The target is the J domain of human DnaJ homolog subfamily B member 2: ASYYEILDVPRSASADDIKKAYRRKALQWHPDKNPDNKEFAEKKFKEVAEAYEVLSDKHKREIYDRYGRE

The starting binder is a nanobody: DVQLVESGGGLVQPGGSLRLSCAASGFTFSSYTMGWFRQAPGKEREFIGAISRSGDFTYYAISERGRFTISRDNSKNTLYLQMNSLRPEDTAVYYCAAGSDEGFFGHFEEDYDYWGQGTLVTVSS

Folding the sequences together gives this model.
Amino acid sequence: ASYYEILDVPRSASADDIKKAYRRKALQWHPDKNPDNKEFAEKKFKEVAEAYEVLSDKHKREIYDRYGRE
Amino acid sequence: DVQLVESGGGLVQPGGSLRLSCAASGFTFSSYTMGWFRQAPGKEREFIGAISRSGDFTYYAISERGRFTISRDNSKNTLYLQMNSLRPEDTAVYYCAAGSDEGFFGHFEEDYDYWGQGTLVTVSS
Repeated sequence: ASYYEILDVPRSASADDIKKAYRRKALQWHPDKNPDNKEFAEKKFKEVAEAYEVLSDKHKREIYDRYGRE
Repeated sequence: DVQLVESGGGLVQPGGSLRLSCAASGFTFSSYTMGWFRQAPGKEREFIGAISRSGDFTYYAISERGRFTISRDNSKNTLYLQMNSLRPEDTAVYYCAAGSDEGFFGHFEEDYDYWGQGTLVTVSS
């Protein structure tokens, strides 16, 4: 899934939209909020955090939009 | 009085290792998510990683993968940062921080309630 899909935002999302989406998704998947499913929640949290780290930086986002996840 | 006091900083050669400690007092340490940040001269403070209240889950910024390890000892009210394979660009003041917010491993400084004064790490070229 694309980083945009992971954060549930359109590809045109603003920096503010991306930050809001990250906060919502990080809270949803925080391991302490998912005690019966910690391993799955940890995996999802790491995916959400990675998406944010790439999409919140203008230069990294431009590279991602051109070449994908690597 | 809430205090976070970092120690263990100093001068180290490239390729070397350091272990930083963060001693906590004045609050229930085991109830807080803990994070490490750093600030190089002339740059904004950047997130290194965070550790859950129990210590069972850690998250690291992508740029720090594989070289740094965060751990905590709730019985000693102490947070640790093990830094290996140090490079000159790791030269910075390192800060520990405590966040009481349920559900966040925050990249964001505003999510942390308490901060230490920092410890200087210098990696000489």

The site spans two helical stretches of the target and the loop between them. One stretch presents the basic K19 and R23 beside Y22 and L27, the loop carries H30, P31, D32 and K33, and the other stretch sets F45, A49 and Y52 among charged residues. The nanobody starts with F57 and Y59 of CDR2 around target F45, while CDR3 covers target Y22 and R23.

Residues are numbered sequentially along each chain, not by an antibody scheme. All structures and binding outcomes here are computed predictions, not measurements. Each variant is compared with the baseline, the best design up to that point.

## Variant 1: position 57

Changing F to Y at position 57 weakens predicted binding. In the baseline, this CDR2 ring rests against target P31, E42, F45 and K46. The edit adds only a hydroxyl, but the variant cannot be placed reliably on the target, so the cause is unclear. F57 stays.

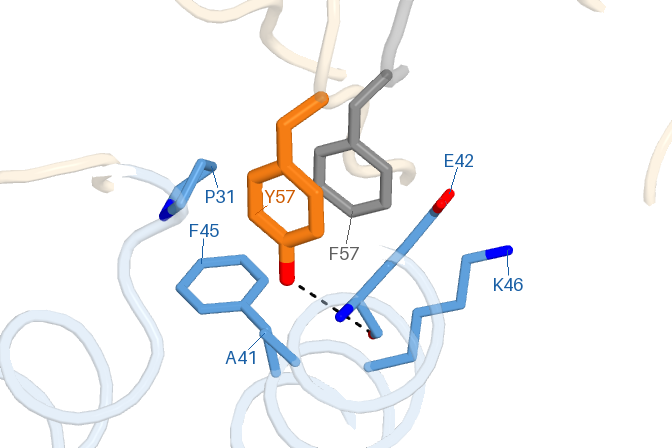
F to Y at position 57, with the old side chain in gray, the new one in orange, and target P31, E42, F45 and K46 in blue. Only one of the repeated predictions is pictured each time, with dashes for its possible hydrogen bonds; only those that persist from model to model count as bonds in the text.

## Variant 2: position 57

With F to K at position 57, the nanobody is predicted to bind far worse, and the edit is dropped. No dependable complex emerges. A flexible, positive chain is plausibly a poor substitute for a ring against target P31 and F45, and it may also repel target K46.

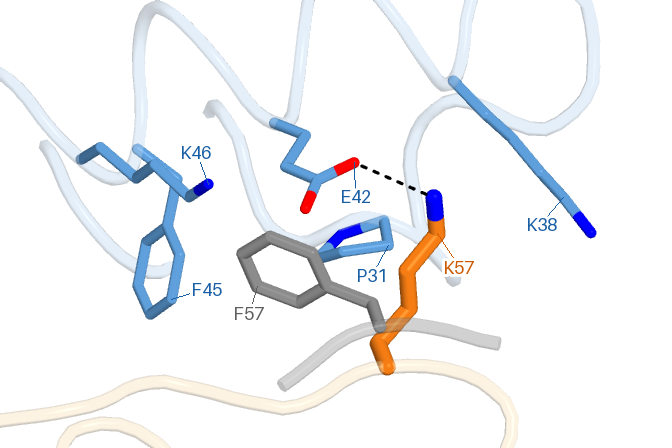
F to K at position 57, near target P31, K38, E42, F45 and K46.

## Variant 3: position 59

Editing Y to F at position 59 leaves predicted binding about the same. The ring still meets target F45 and A49 but gives up its contact with K46 and its hydrogen bond to E53. Binder F104 also loses touch with target R23 and L27. The hydroxyl appears dispensable here, though removing it brings no gain, so Y59 remains.

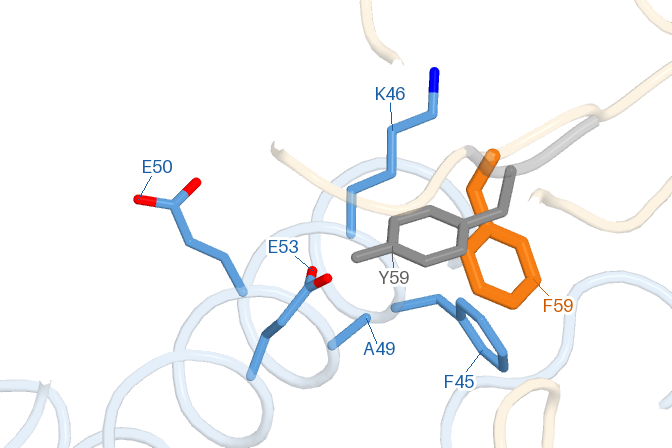
Y to F at position 59, beside target F45, K46, A49 and E53.

## Variant 4: position 104

F to M at position 104 is computed to be roughly neutral. The original CDR3 ring lies against target R23 and L27, whereas methionine reaches target H30. One patch of packing may simply be replacing another. The baseline is unchanged.

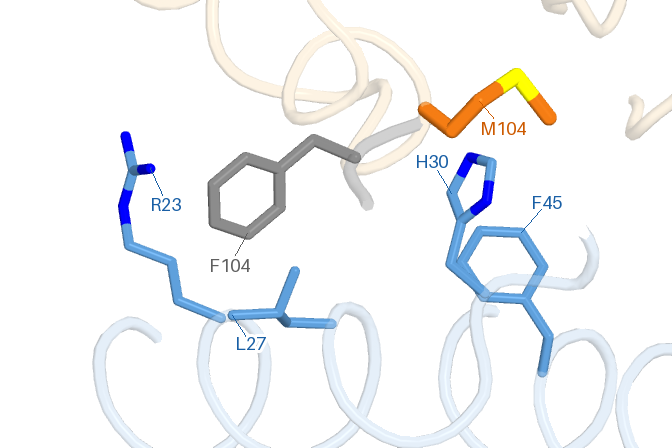
F to M at position 104, with target R23, L27 and H30.

## Variant 5: positions 58 and 110

T to R at position 58, together with E to R at position 110, makes the modelled interaction weaker. Binder T58 only grazes target K46, while binder E110 forms salt bridges with target K19 and R23. The variant has no trustworthy bound structure. Repulsion is a reasonable guess, since both arginines are introduced near positive target residues, but their effects cannot be separated. Neither is kept.

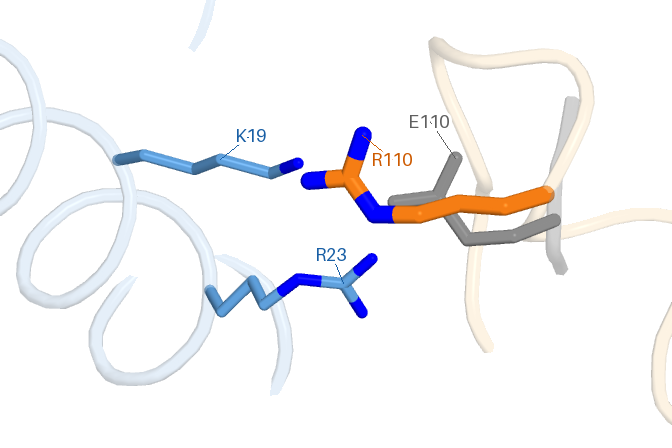
E to R at position 110 near target K19 and R23, with the variant overlaid on the baseline pose.

## Variant 6: positions 57 and 105

Combining F to V at position 57 with F to I at position 105 is computed to be unfavorable. Both original rings touch target F45, and binder F105 also contacts target H30 and hydrogen-bonds through its backbone to target Y22. Smaller, branched side chains may cover this surface less well, although the variant's placement is too uncertain to tell. Both phenylalanines stay.

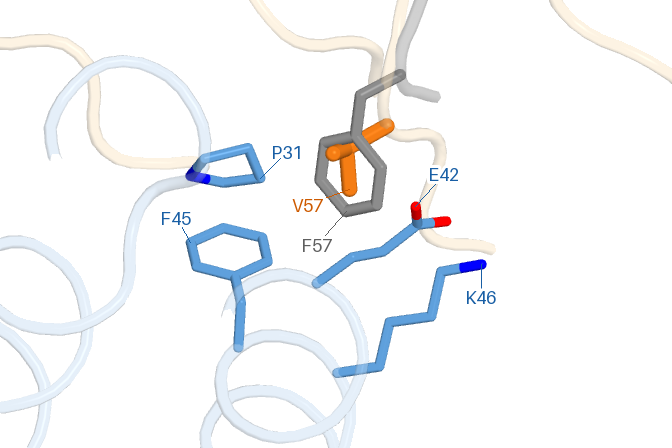
F to V at position 57, facing target P31, E42, F45 and K46.

## Variant 7: position 108

Predicted binding hardly changes with F to W at position 108. The phenylalanine sits among target K19, Y22, R23 and Y52. With tryptophan the pose shifts, and the larger ring instead meets target S56 and D57, hydrogen-bonding to S56.

Binder Y59 trades target F45 and K46 for E50, and binder D111 gains a salt bridge to target K19. Such gains and losses seem to cancel, and the edit is not adopted.

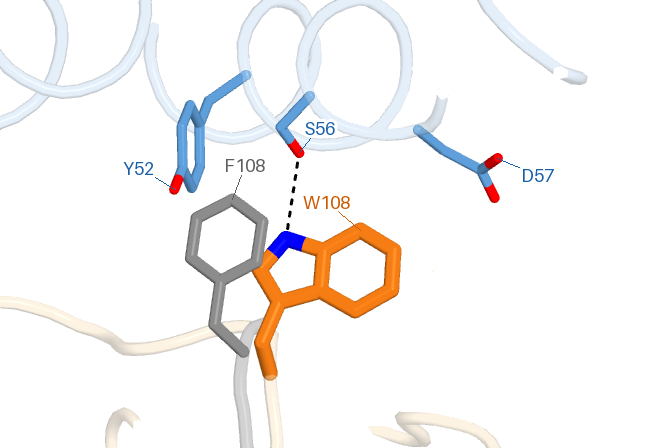
F to W at position 108 near target Y52, S56 and D57, with the old binder overlaid on the new pose.

## Variant 8: position 108

With F to L at position 108, the nanobody is predicted to bind better. Leucine keeps the contacts with target K19, Y22, R23 and Y52, and neighboring binder H107 gains a backbone hydrogen bond to target Y22. A smaller hydrophobic side chain may let CDR3 settle more comfortably against the helix. L108 enters the baseline.

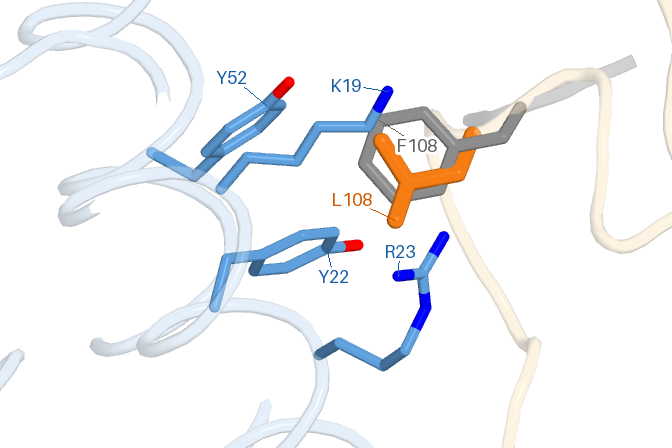
F to L at position 108, among target K19, Y22, R23 and Y52.

## Variant 9: position 53

The modelled interaction gets weaker with R to Y at position 53. This CDR2 arginine engages target D32 through packing, a backbone hydrogen bond and a salt bridge, of which tyrosine retains only the packing. The salt bridge from binder R65 to target E50 also disappears. Losing these charge pairs without enough compensation may explain the result, and R53 stays.

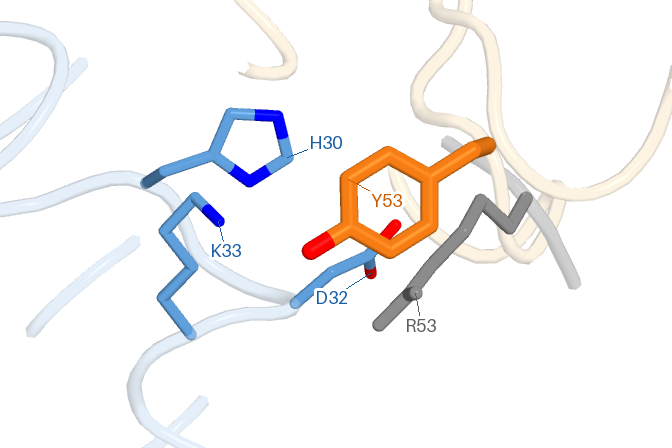
R to Y at position 53, beside target H30, D32 and K33.

## Variant 10: position 104

Changing F to W at position 104 strengthens predicted binding. In the current baseline the phenylalanine rests only on target R23, while tryptophan extends across R23, A26 and L27. The broader ring probably buries more nonpolar helix surface, outweighing the lost salt bridge between binder R65 and target E50. W104 is carried forward.

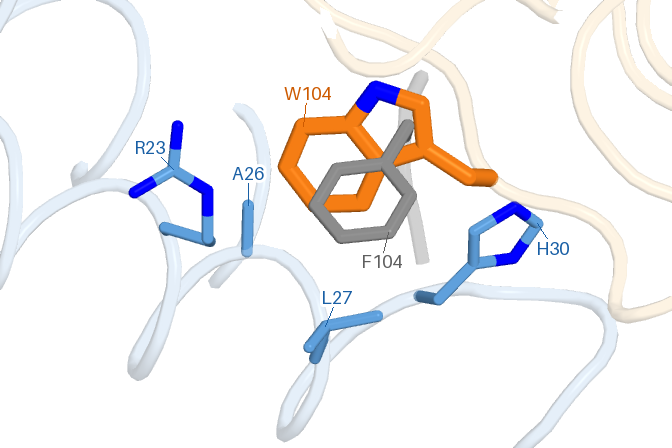
F to W at position 104, with target R23, A26, L27 and H30.

## Variant 11: positions 52 and 110

S to N at position 52, paired with E to D at position 110, is computed to be favorable. Serine scarcely reaches target D32, whereas asparagine lies against it and forms a hydrogen bond. At binder position 110, the shorter acid keeps the salt bridge to target K19 but loses that to R23. The new hydrogen bond is a tempting explanation, but neither edit is tested alone. Both join the baseline.

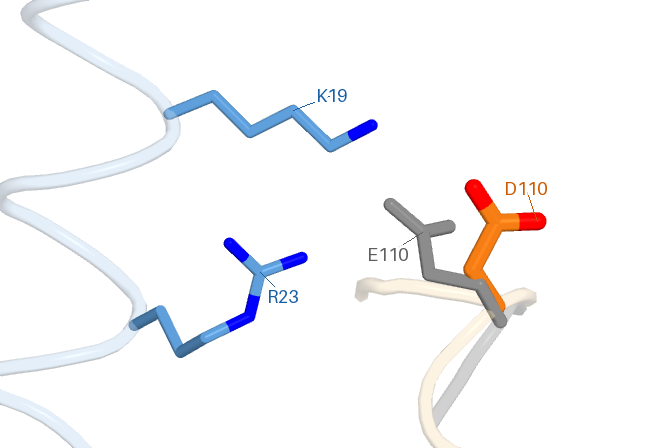
E to D at position 110, near target K19 and R23.

## Variant 12: position 106

After G to Y at position 106, predicted binding is weaker. Glycine makes only glancing contact with target Y22 and F45. Tyrosine adds a backbone hydrogen bond to target Y22, a hydrogen bond to H30, and packing against H30 and F45. However, binder R53 loses its backbone hydrogen bond and packing with target D32, so fitting the ring may cost more elsewhere than it gains locally. G106 is retained.

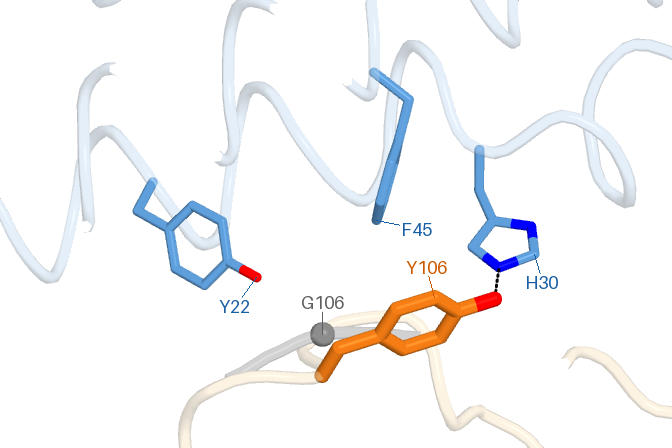
G to Y at position 106, among target Y22, H30 and F45.

## Variant 13: positions 53 and 57

A variant with R to Q at position 53 and F to N at position 57 is predicted to bind far worse. It removes both the charge that pairs with target D32 and the ring that covers target P31 and F45. Either loss could matter, and there is no reliable complex to inspect. The baseline stands.

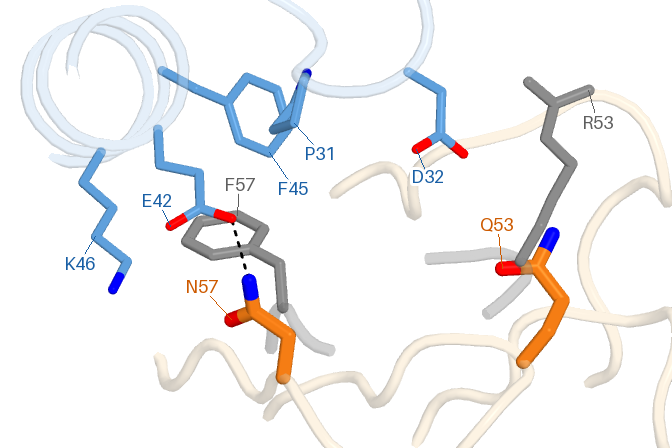
R to Q at position 53 and F to N at position 57, with target P31, D32, E42 and F45.

## Variant 14: positions 104 and 108

W to Q at position 104 plus L to W at position 108 makes the modelled interaction much weaker. In the baseline, both binder residues press against target Y22 and R23. Glutamine offers less nonpolar surface, and tryptophan may not fit where leucine does, but the variant's binding mode is unresolved. Both edits are discarded.

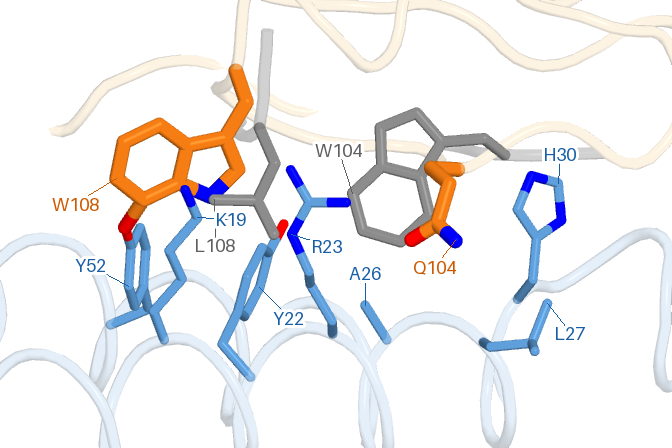
W to Q at position 104 and L to W at position 108, with target K19, Y22, R23, L27 and Y52.

## Variant 15: position 108

L to Y at position 108 is computed to be strongly unfavorable. Tyrosine keeps contact with target Y52 but leaves K19, Y22 and R23, hydrogen-bonding to S56 instead. Binder Y59 also loses packing against target K46 and E53. As with tryptophan earlier, the larger side chain seems not to fit the original niche. L108 stays.

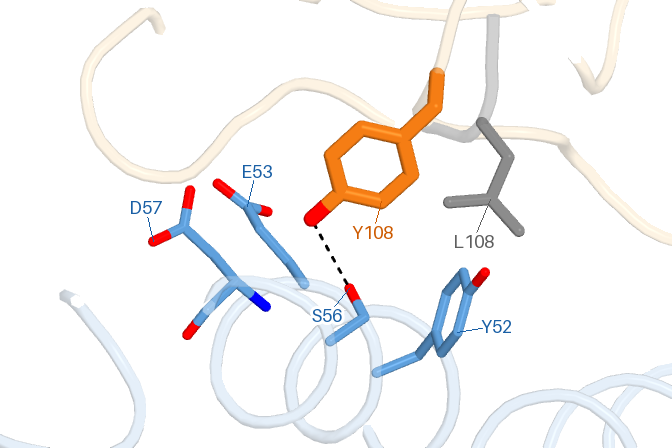
L to Y at position 108 near target Y52 and S56, with the old binder overlaid on the new pose.

## Variant 16: position 59

Predicted binding is far weaker with Y to E at position 59. Glutamate still touches target F45, K46 and A49 and even forms a salt bridge with K46, but contact with E53 is gone. Binder H107 also loses its side-chain hydrogen bonds to target Y22 and E53. An acid near target E50 and E53 may unsettle this network more than the new salt bridge can repay. Y59 is kept.

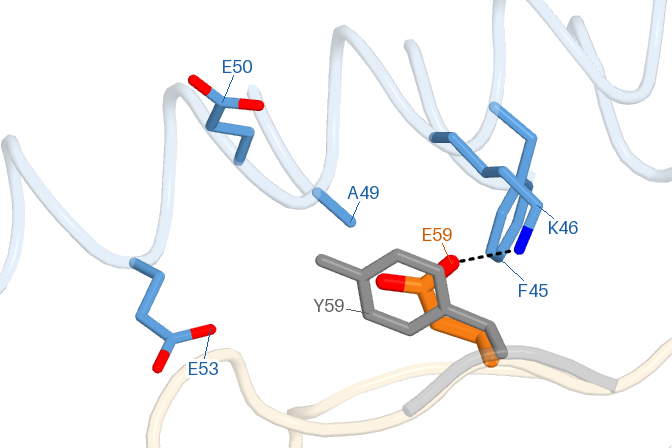
Y to E at position 59, beside target F45, K46, E50 and E53.

## Variant 17: position 57

On the current baseline, F to Y at position 57 makes the modelled interaction stronger. Tyrosine keeps contact with target P31 and E42, gives up F45 and K46, and hydrogen-bonds to the E42 backbone. Binder N52 now touches target P31, and binder R65 regains its salt bridge to target E50, though it also approaches the like-charged K46.

The same edit weakens predicted binding in the starting design. The intervening edits may position CDR2 so that the hydroxyl finds a partner. Y57 joins the baseline.

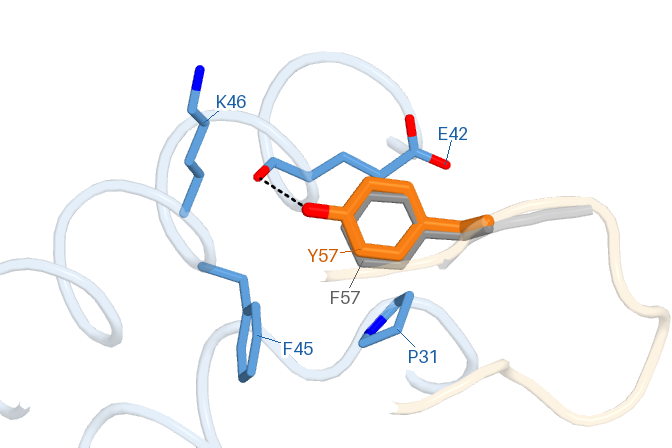
F to Y at position 57, with target P31, E42, F45 and K46.

## Variant 18: position 59

With Y to R at position 59, the nanobody is predicted to bind much worse. The tyrosine lies along target F45, K46, A49, E50 and E53, hydrogen-bonding to E53. Arginine yields no credible bound arrangement and is dropped. Taken with the phenylalanine and glutamate results, this suggests that the position suits an uncharged ring.

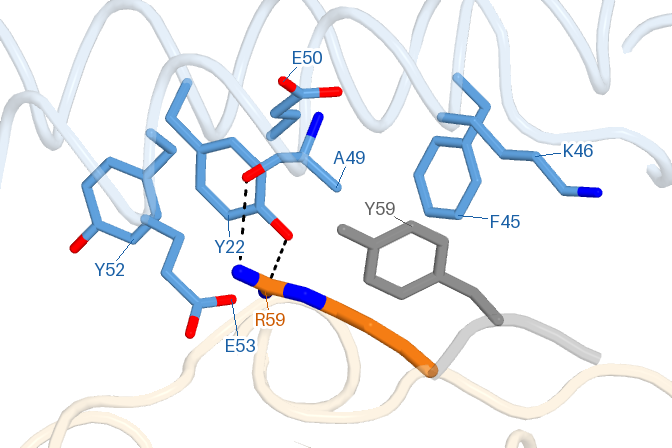
Y to R at position 59, near target F45, K46, A49, E50 and E53.

## Variant 19: positions 53 and 106

R to L at position 53 with G to I at position 106 leaves predicted binding essentially level. Leucine loses nearly all of arginine's hold on target D32, while isoleucine meets target F45 and makes a backbone hydrogen bond to Y22. A gain at one position may offset a loss at the other, but the pair cannot establish that. Neither edit is adopted.

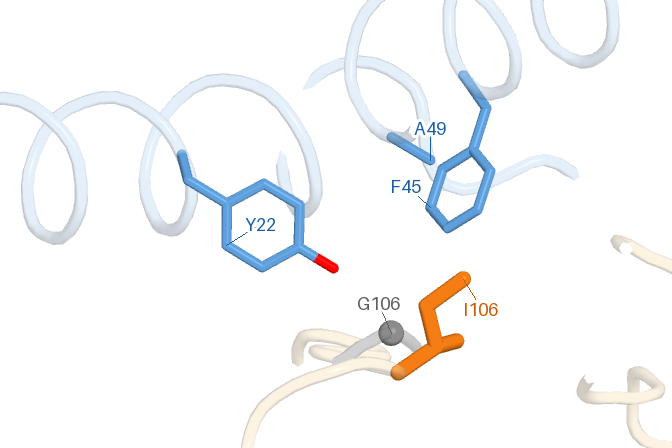
G to I at position 106, beside target Y22, F45 and A49.

## The resulting design and the target's preferences

The best design is variant 17, which carries N52, Y57, W104, L108 and D110. It is predicted to bind far better than the start, with a confidently modelled interface.

Its sequence is: DVQLVESGGGLVQPGGSLRLSCAASGFTFSSYTMGWFRQAPGKEREFIGAINRSGDYTYYAISERGRFTISRDNSKNTLYLQMNSLRPEDTAVYYCAAGSDEGWFGHLEDDYDYWGQGTLVTVSS

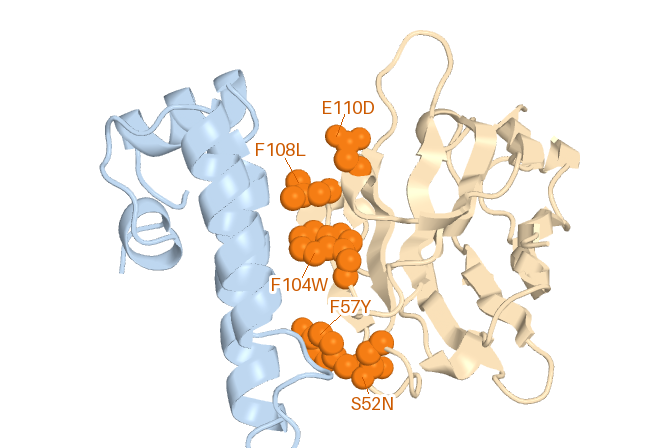
The final complex, with the target in pale blue, the binder in pale orange, and side chains that differ from the start as orange spheres.

Around target Y22 and R23, the predictions favor hydrophobic side chains matched to the available space: a broad tryptophan at binder position 104 and a compact leucine at 108. Between them, binder F105 covers target H30, P31 and F45, and binder H107 links target Y22 and E53. Binder D111 supplies a negative partner for target R23.

In CDR2, the predictions favor aromatic rings at 57 and 59, with tyrosine preferred at 57 only in the later background. Binder N52 and R53 provide polar contacts to target D32, although N52 is supported only jointly with D110, and R53 can give way to leucine when I106 accompanies it.

The predictions disfavor lysine at binder position 57, a charge of either sign at 59, and tyrosine at 53, 106 or 108. They also argue against placing arginines at 58 and 110 together, close to the target's basic residues. An added hydrogen bond or salt bridge is best judged by what happens to the contacts around it.